# A nanobody against bacterial thioredoxin, swap by swap

The target is a bacterial thioredoxin, from a family of small proteins known for disulfide exchange.

Target sequence: MAKFGELISAEKPVLIDFYTDYNDTESTIGTLRNVAAALGDKAKVIKIDIKKNEMLADALRVKGNPTFMIYKNGEMKWRQTGFQDANTLIGLVQQYV

Starting nanobody: EVQLVESGGGVVQPGGSLRLSCAASGFTVSFSVMYWYRQAAGIERELIASISRGGNIDYVKSVKGRFTISRDNSENTMYLQMNSLRAEDTGLYYCAKPESDGIEIFDLRGKPIGYWGQGTLVTVSS

Predicted starting complex, target first:
Amino acid sequence: MAKFGELISAEKPVLIDFYTDYNDTESTIGTLRNVAAALGDKAKVIKIDIKKNEMLADALRVKGNPTFMIYKNGEMKWRQTGFQDANTLIGLVQQYV
Amino acid sequence: EVQLVESGGGVVQPGGSLRLSCAASGFTVSFSVMYWYRQAAGIERELIASISRGGNIDYVKSVKGRFTISRDNSENTMYLQMNSLRAEDTGLYYCAKPESDGIEIFDLRGKPIGYWGQGTLVTVSS
Repeated sequence: MAKFGELISAEKPVLIDFYTDYNDTESTIGTLRNVAAALGDKAKVIKIDIKKNEMLADALRVKGNPTFMIYKNGEMKWRQTGFQDANTLIGLVQQYV
Repeated sequence: EVQLVESGGGVVQPGGSLRLSCAASGFTVSFSVMYWYRQAAGIERELIASISRGGNIDYVKSVKGRFTISRDNSENTMYLQMNSLRAEDTGLYYCAKPESDGIEIFDLRGKPIGYWGQGTLVTVSS
């Protein structure tokens, strides 16, 4: 498993979707895949299962799912809890490209 | 060593059915999110279905209602039941899992980085 610090240290923006199977009320698999395909090499797209990564989720104060975050150069640039459609996520990530 | 081996592909008429299998070794199928992808000739692999560790299932629109994903821990195998097959369903079918259980990283083309099977061919023709 790659360390979280290494994942977010990229110069390219990193979009992270924190999710959980137990309380997931809406699938995001197609959404994140579409975001990754649209952004290509401009950004990294990562999904993190909260239940497999509870200590990380607690440290980042992830309180609900989905919770989205954008990082660049190891710094959090944006976060939001709740559903986001693919076009919204693409537009947000592009602000930091 | 993680390995995924697809089987069950074949030639079928439109409206027919096939059941694909993804036999897994080196990990337990219920402990990982797993995917079915398909690839038509000259096109990139496309996601068609997924099953999460907790059993949540998602399908793309084009197969929803016709395909059913499932798994069997006693055989360590994931399945894809394909009904009402159409010519557009023709292609190589792959199963996949992410490298890390709990972190999914998507490549430049929107595919998860991880382990992939060799594919099993499904041909739907008259």

The site takes in the target's strand from Val45 to Asp49, the helix from Ile29 to Ala37, and loops carrying Asp21, Asp24 and Asp41. Numbering is sequential along each chain and follows no antibody scheme. All structures and binding effects here are computed, and none is an experimental measurement. Each design is made from, and compared with, the best so far, called the baseline.

## Glutamate 104 to leucine

The starting nanobody has no reliable placement on the target, so CDR3's Glu104 has no assignable contacts. Swapping it for leucine is predicted to impair binding. The variant cannot be placed either, leaving no structural explanation.

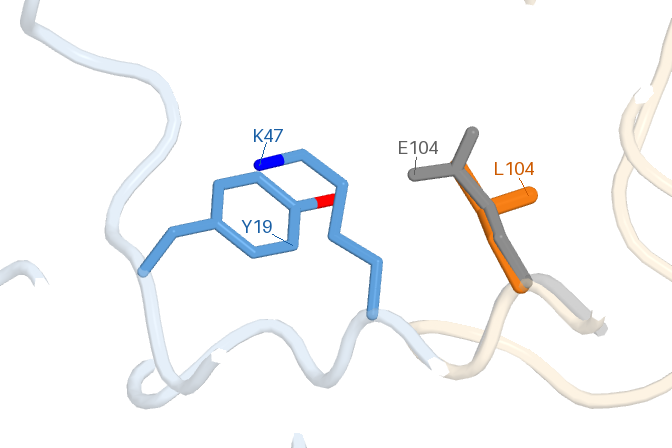
Glutamate 104 to leucine, with the old side chain gray, the new one orange, and target Tyr19 and Lys47 blue. Dashes in these pictures mark polar contacts in a single prediction; the description keeps to bonds found in a majority of the models.

## Arginine 109 to valine

Arg109 in CDR3, also without defined partners, becomes valine. Computed binding stays about level. The valine only grazes target Ala37, probably too little to matter.

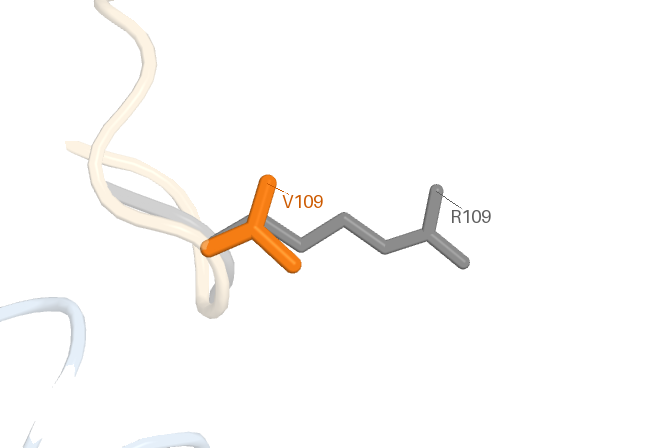
Arginine 109 to valine, with no target residue near enough to draw.

## Leucine 108 to isoleucine

Next door, Leu108, whose contacts are equally uncertain, becomes isoleucine. The design performs much like the start in silico. Ile108 rests against target Gly40 and Asp41, but that contact alone seems insufficient.

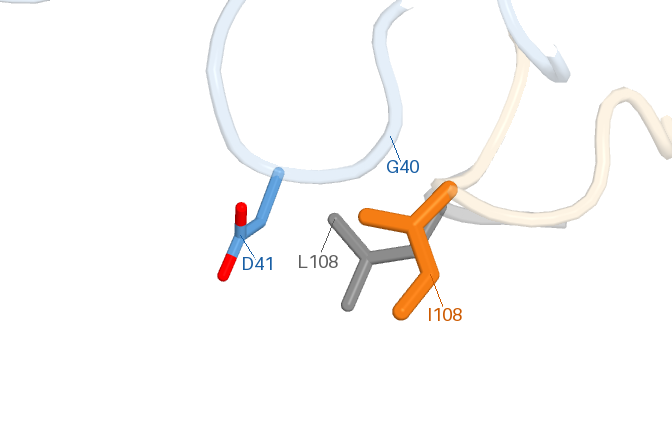
Leucine 108 to isoleucine, beside target Gly40 and Asp41.

## Leucine 108 to proline

The same unplaced leucine now becomes proline. Computed binding goes up sharply, and this design becomes the baseline. Pro108 meets target Gly40 and Asp41 just as isoleucine does, so the advantage probably comes from its ring, which restricts the backbone and may hold CDR3 in a suitable shape.

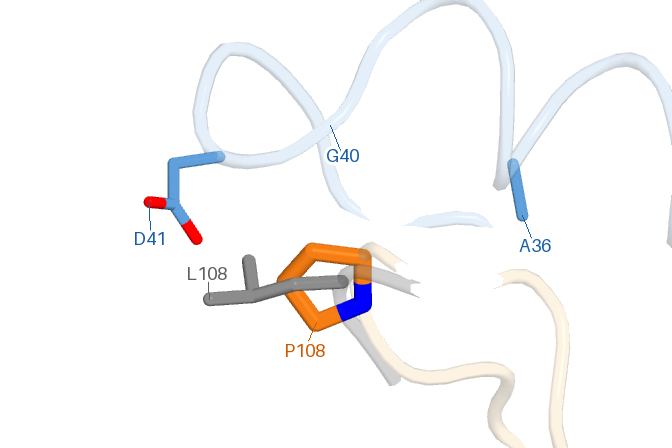
Leucine 108 to proline, with target Ala36, Gly40 and Asp41.

## Glycine 54 to tyrosine, proline 108 to tyrosine

Tyrosines replace CDR2's Gly54, whose backbone hydrogen-bonds to target Asp21, and Pro108, which lies against target Gly40 and Asp41. The pair is expected to hurt. Tyr54 contacts target Thr20, Asp21 and Lys51, trading the backbone bond for a hydrogen bond to Asp49, while Tyr108 keeps proline's partners. The added contact may not repay losing two residues with special backbone preferences.

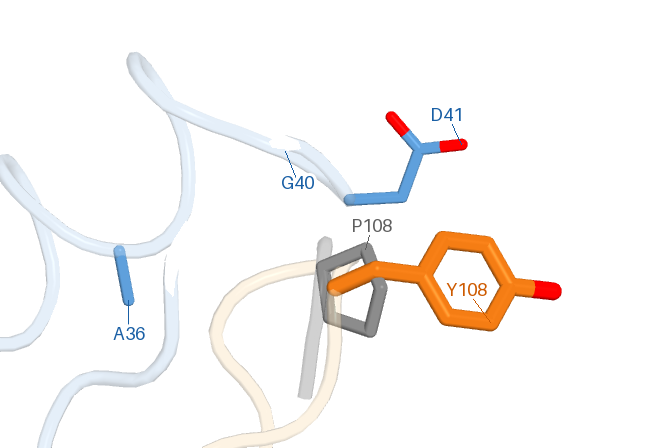
Proline 108 to tyrosine, near target Ala36, Gly40 and Asp41.

## Asparagine 56 to lysine, glycine 102 to arginine

Lysine replaces CDR2's Asn56, which hydrogen-bonds to the backbone of target Asp21. Arginine replaces CDR3's Gly102, whose backbone bonds to target Asp49 and Asn53. This design underperforms in silico. Arg102 keeps those bonds and adds others to target Lys52 and Asn53, but Lys56 merely brushes the Asp21 loop. Binder Ser52 and Glu104 lose their bonds to target Asp21 and Tyr19, which may outweigh the gains.

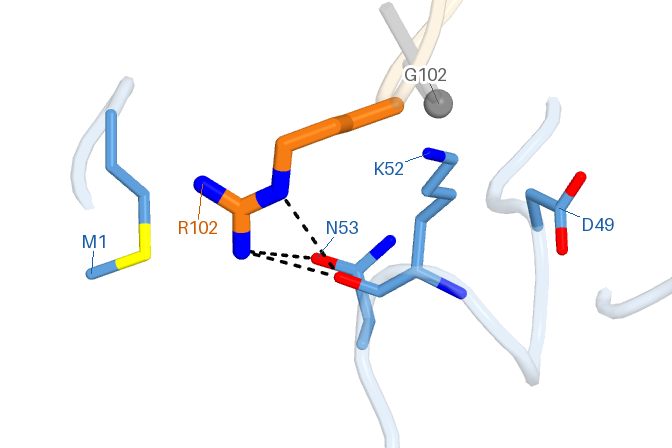
Glycine 102 to arginine, with target Asp49, Lys52 and Asn53.

## Arginine 53 to serine, asparagine 56 to glycine

Serine replaces CDR2's Arg53, which forms a salt bridge with target Asp49 but also presses against the positive Lys52. Glycine replaces Asn56, the partner of target Asp21's backbone. The swaps are predicted to improve binding, and both join the baseline.

Ser53 hydrogen-bonds to Asp49, and Gly56 reaches Asp21 through its own backbone. Binder Phe31 gains a backbone bond to target Lys52, while binder Leu47 and Val60 settle against target Ile29. Less bulk and less charge repulsion plausibly allow a closer fit.

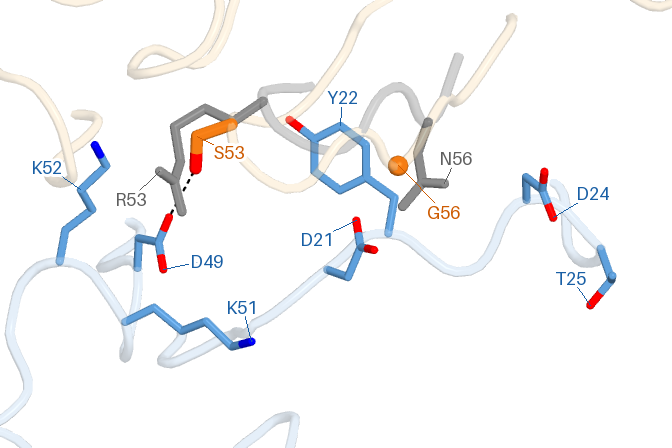
Arginine 53 to serine and asparagine 56 to glycine, with target Asp21, Asp49 and Lys52.

## Isoleucine 51 to leucine, glycine 102 to asparagine

CDR2's Ile51, which just skims target Tyr22, becomes leucine, and Gly102, bonded to target Asp49 and Asn53, becomes asparagine. By the model, this design is far less likely to bind. It has no dependable placement. Position 102 may need glycine's conformational freedom, though either swap could be responsible.

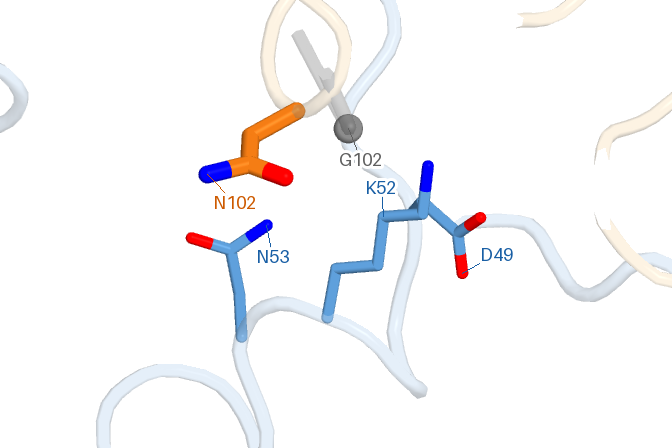
Glycine 102 to asparagine, with target Asp49, Lys52 and Asn53.

## Glycine 56 to lysine, isoleucine 105 to threonine

Lysine replaces Gly56, the backbone partner of target Asp21, and threonine replaces CDR3's Ile105, which leans on target Ile46. Predicted binding is essentially unchanged, so the baseline stands. Both new side chains lie against those same partners. Binder Phe106 loses its backbone bond to target Val45, a loss apparently tolerated or offset here.

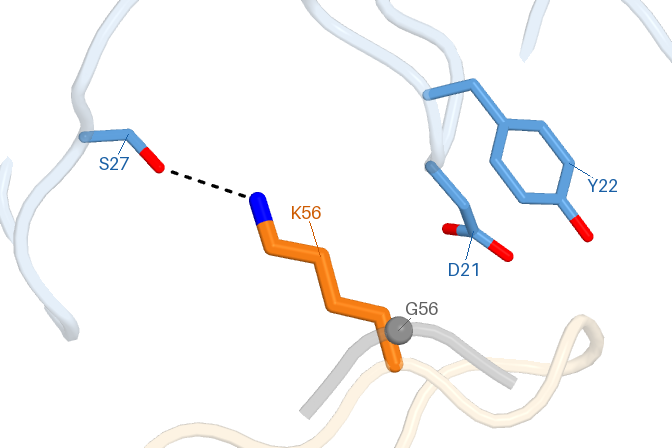
Glycine 56 to lysine, near target Asp21, Tyr22 and Ser27.

## Serine 53 to asparagine, phenylalanine 106 to isoleucine

Ser53, bonded to target Asp49, becomes asparagine. Isoleucine replaces CDR3's Phe106, which covers target Arg33, Val45 and Lys47 and pairs with Val45's backbone. Computed binding drops steeply, and no convincing complex remains. A branched side chain may substitute poorly for the flat ring, or asparagine may crowd Asp49.

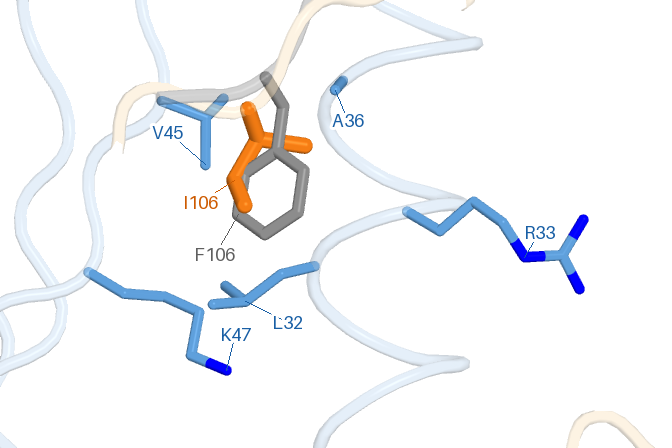
Phenylalanine 106 to isoleucine, with target Arg33, Val45 and Lys47.

## Glycine 56 to phenylalanine, proline 108 to leucine

Gly56, bonded to target Asp21, becomes phenylalanine, and Pro108, against target Gly40 and Asp41, returns to leucine. Together they are predicted to impair binding. Phe56 touches Asp21 without the hydrogen bond, Leu108 reaches only Gly40, and binder Ser53 releases target Asp49. This fits the earlier preference for proline, though phenylalanine may contribute.

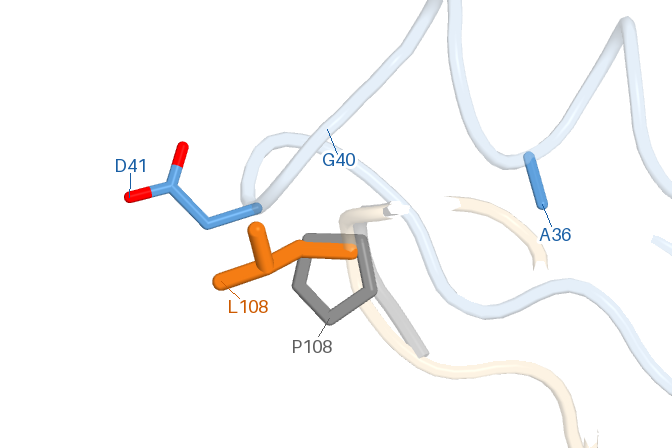
Proline 108 to leucine, beside target Ala36, Gly40 and Asp41.

## Isoleucine 103 to arginine, phenylalanine 106 to tyrosine

Arginine replaces CDR3's Ile103, in light contact with target Leu7 and the strand around Ile46. Tyrosine replaces Phe106 over target Arg33, Val45 and Lys47. The design underperforms badly in silico. Arg103 reaches target Met1 and Ala2, while Tyr106 keeps the old contacts and adds target Leu32 and Ala36. The contacts do not explain the drop, although burying polar groups could be costly.

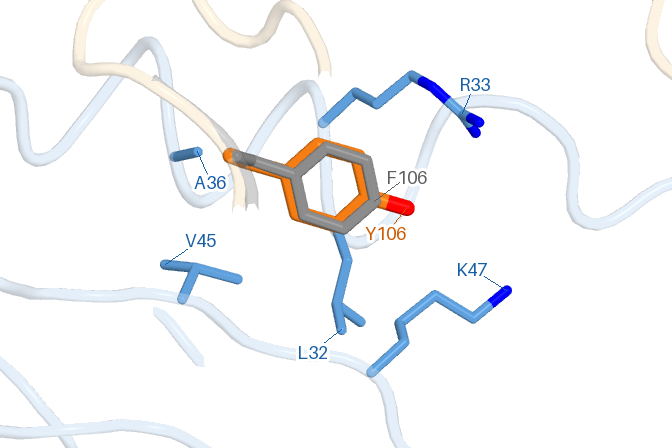
Phenylalanine 106 to tyrosine, among target Leu32, Arg33, Ala36, Val45 and Lys47.

## Glutamate 104 to phenylalanine, isoleucine 105 to leucine

Phenylalanine replaces Glu104, which now hydrogen-bonds to target Tyr19 and lies along Lys47, pairing with its backbone. Leucine replaces Ile105 against target Ile46. These swaps are expected to hurt greatly. The binder can no longer be placed with confidence, perhaps because phenylalanine cannot supply the bond to Tyr19.

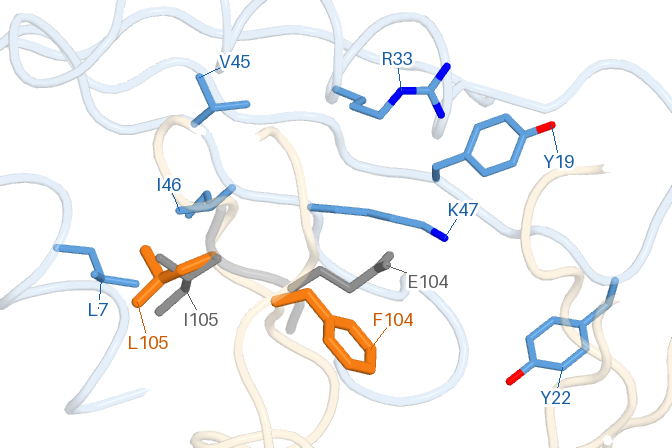
Glutamate 104 to phenylalanine and isoleucine 105 to leucine, with target Tyr19, Ile46 and Lys47.

## Phenylalanine 31 to aspartate, glycine 102 to glutamine

CDR1's Phe31, whose backbone bonds to target Lys52, becomes aspartate, and Gly102, bonded to target Asp49 and Asn53, becomes glutamine. Computed binding goes down a long way. Both positions keep their backbone bonds, but binder Ser53 and Glu104 lose their bonds to target Asp49 and Tyr19. As with arginine, a side chain at 102 may disturb its neighbours, though it is again not tested alone.

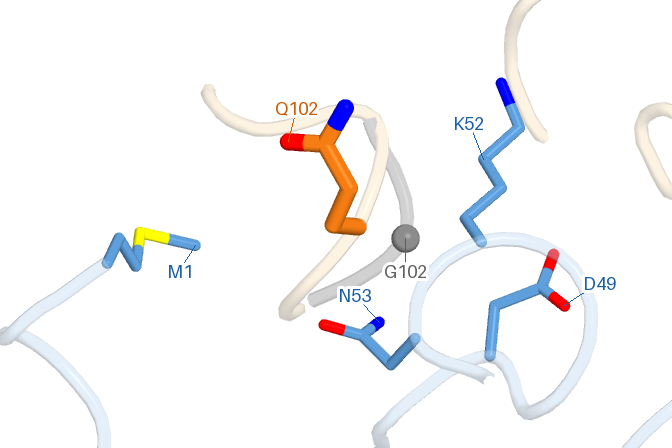
Glycine 102 to glutamine, near target Asp49, Lys52 and Asn53.

## Aspartate 58 to tyrosine, tyrosine 59 to asparagine

In CDR2, tyrosine replaces Asp58, which contacts target Ile29 and bonds to its backbone. Asparagine replaces Tyr59, which hardly reaches Ile29. This design outperforms the baseline in silico and takes its place.

Tyr58 spreads over target Ser27 and Ile29, and Asn59's backbone bonds to target Asp24. The binder's framework Lys64 also gains a salt bridge with Asp24, although Val60 leaves Ile29. An aromatic ring probably suits a hydrophobic patch beside an acidic loop better than a carboxylate does, but the credit belongs to the pair.

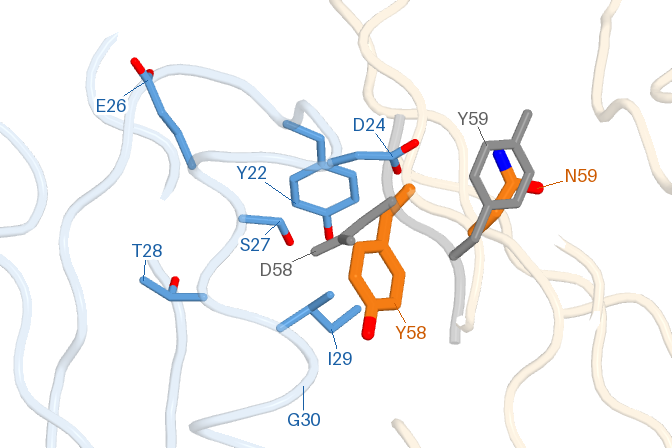
Aspartate 58 to tyrosine and tyrosine 59 to asparagine, with target Asp24, Ser27 and Ile29.

## Glutamate 104 to leucine, on the current baseline

Leucine again replaces Glu104, now engaged with target Tyr19 and Lys47. The swap is predicted to impair binding severely. Leu104 keeps the Lys47 contacts and adds target Ile29, but loses the Tyr19 bond. Binder Ser53, Gly56 and Lys64 lose their polar links too, suggesting that glutamate helps seat the wider interface.

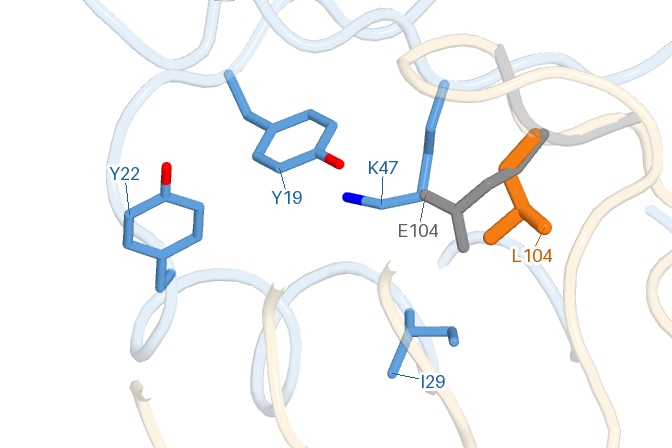
Glutamate 104 to leucine, among target Tyr19, Tyr22, Ile29 and Lys47.

## Glycine 110 to aspartate

CDR3's Gly110, which brushes target Arg33, Ala36 and Ala37, becomes aspartate. The model makes this design much less likely to bind. Asp110 finds no lasting partner, the nanobody shifts, and CDR2 loses its bonds to target Asp21 and Asp49. There is probably too little room for aspartate against this helix.

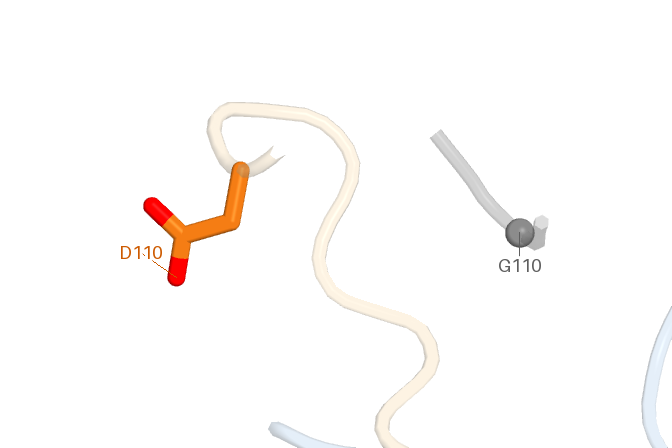
Glycine 110 to aspartate, with the old binder overlaid on the new pose and no target residue near enough to draw.

## Isoleucine 51 to valine, glutamate 104 to glutamine

Valine replaces Ile51 at the edge of target Tyr22, and glutamine replaces Glu104 against target Tyr19 and Lys47. Computed binding goes down. Val51 makes no stable contact, while Gln104 keeps glutamate's contacts. Binder Gly56, Lys64 and Ile105 lose their links to target Asp21, Asp24 and Ile46. Negative charge near Lys47 may matter, though valine could also be responsible.

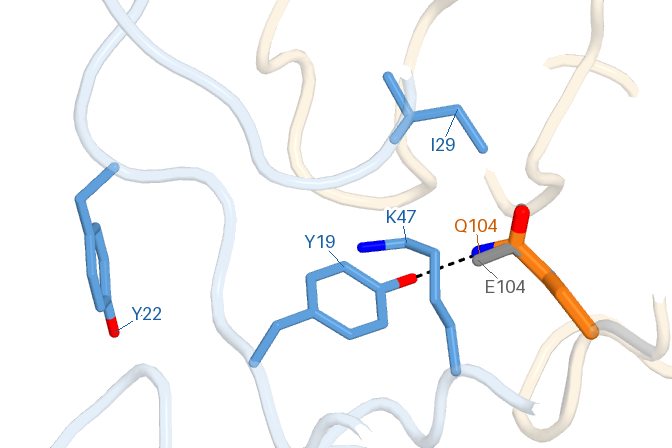
Glutamate 104 to glutamine, with target Tyr19, Tyr22, Ile29 and Lys47.

## What this target wants

The best design overall carries Ser53, Gly56, Tyr58, Asn59 and Pro108. It far outperforms the start in silico and has a confidently predicted interface.

Final nanobody: EVQLVESGGGVVQPGGSLRLSCAASGFTVSFSVMYWYRQAAGIERELIASISSGGGIYNVKSVKGRFTISRDNSENTMYLQMNSLRAEDTGLYYCAKPESDGIEIFDPRGKPIGYWGQGTLVTVSS

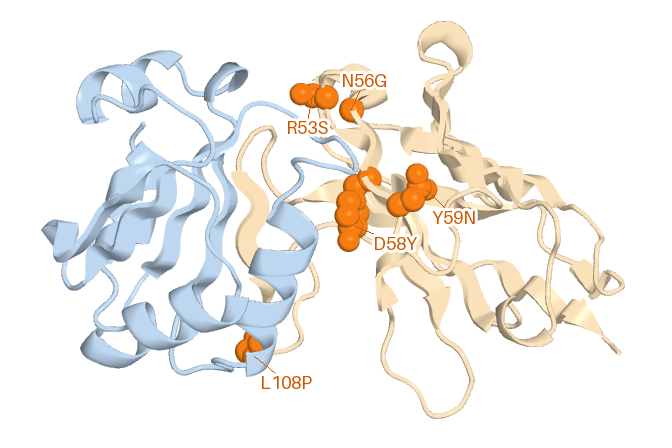
The final complex, with the target pale blue, the binder pale orange, and side chains that differ from the start as orange spheres.

The predictions favor a CDR3 that runs along the target's strand, with binder Gly102, Glu104 and Phe106 pairing backbone to backbone with Asp49, Lys47 and Val45. Single swaps support glutamate at 104 for its bond to target Tyr19, proline at 108 against target Gly40 and Asp41, and glycine at 110 beside the helix.

Paired swaps suggest, less firmly, keeping binder Gly102 and Phe106. In CDR2 they favor small residues at 53 and 56 that hydrogen-bond to target Asp49 and Asp21, with Tyr58 over target Ile29 and Asn59 beside target Asp24, where binder Lys64 adds a salt bridge.

The predictions argue against hydrophobic residues at binder position 104, aspartate at 110 and, tentatively, side chains at 102. Extra packing tends not to help computed binding when it costs the hydrogen bonds to target Tyr19, Asp21 and Asp49.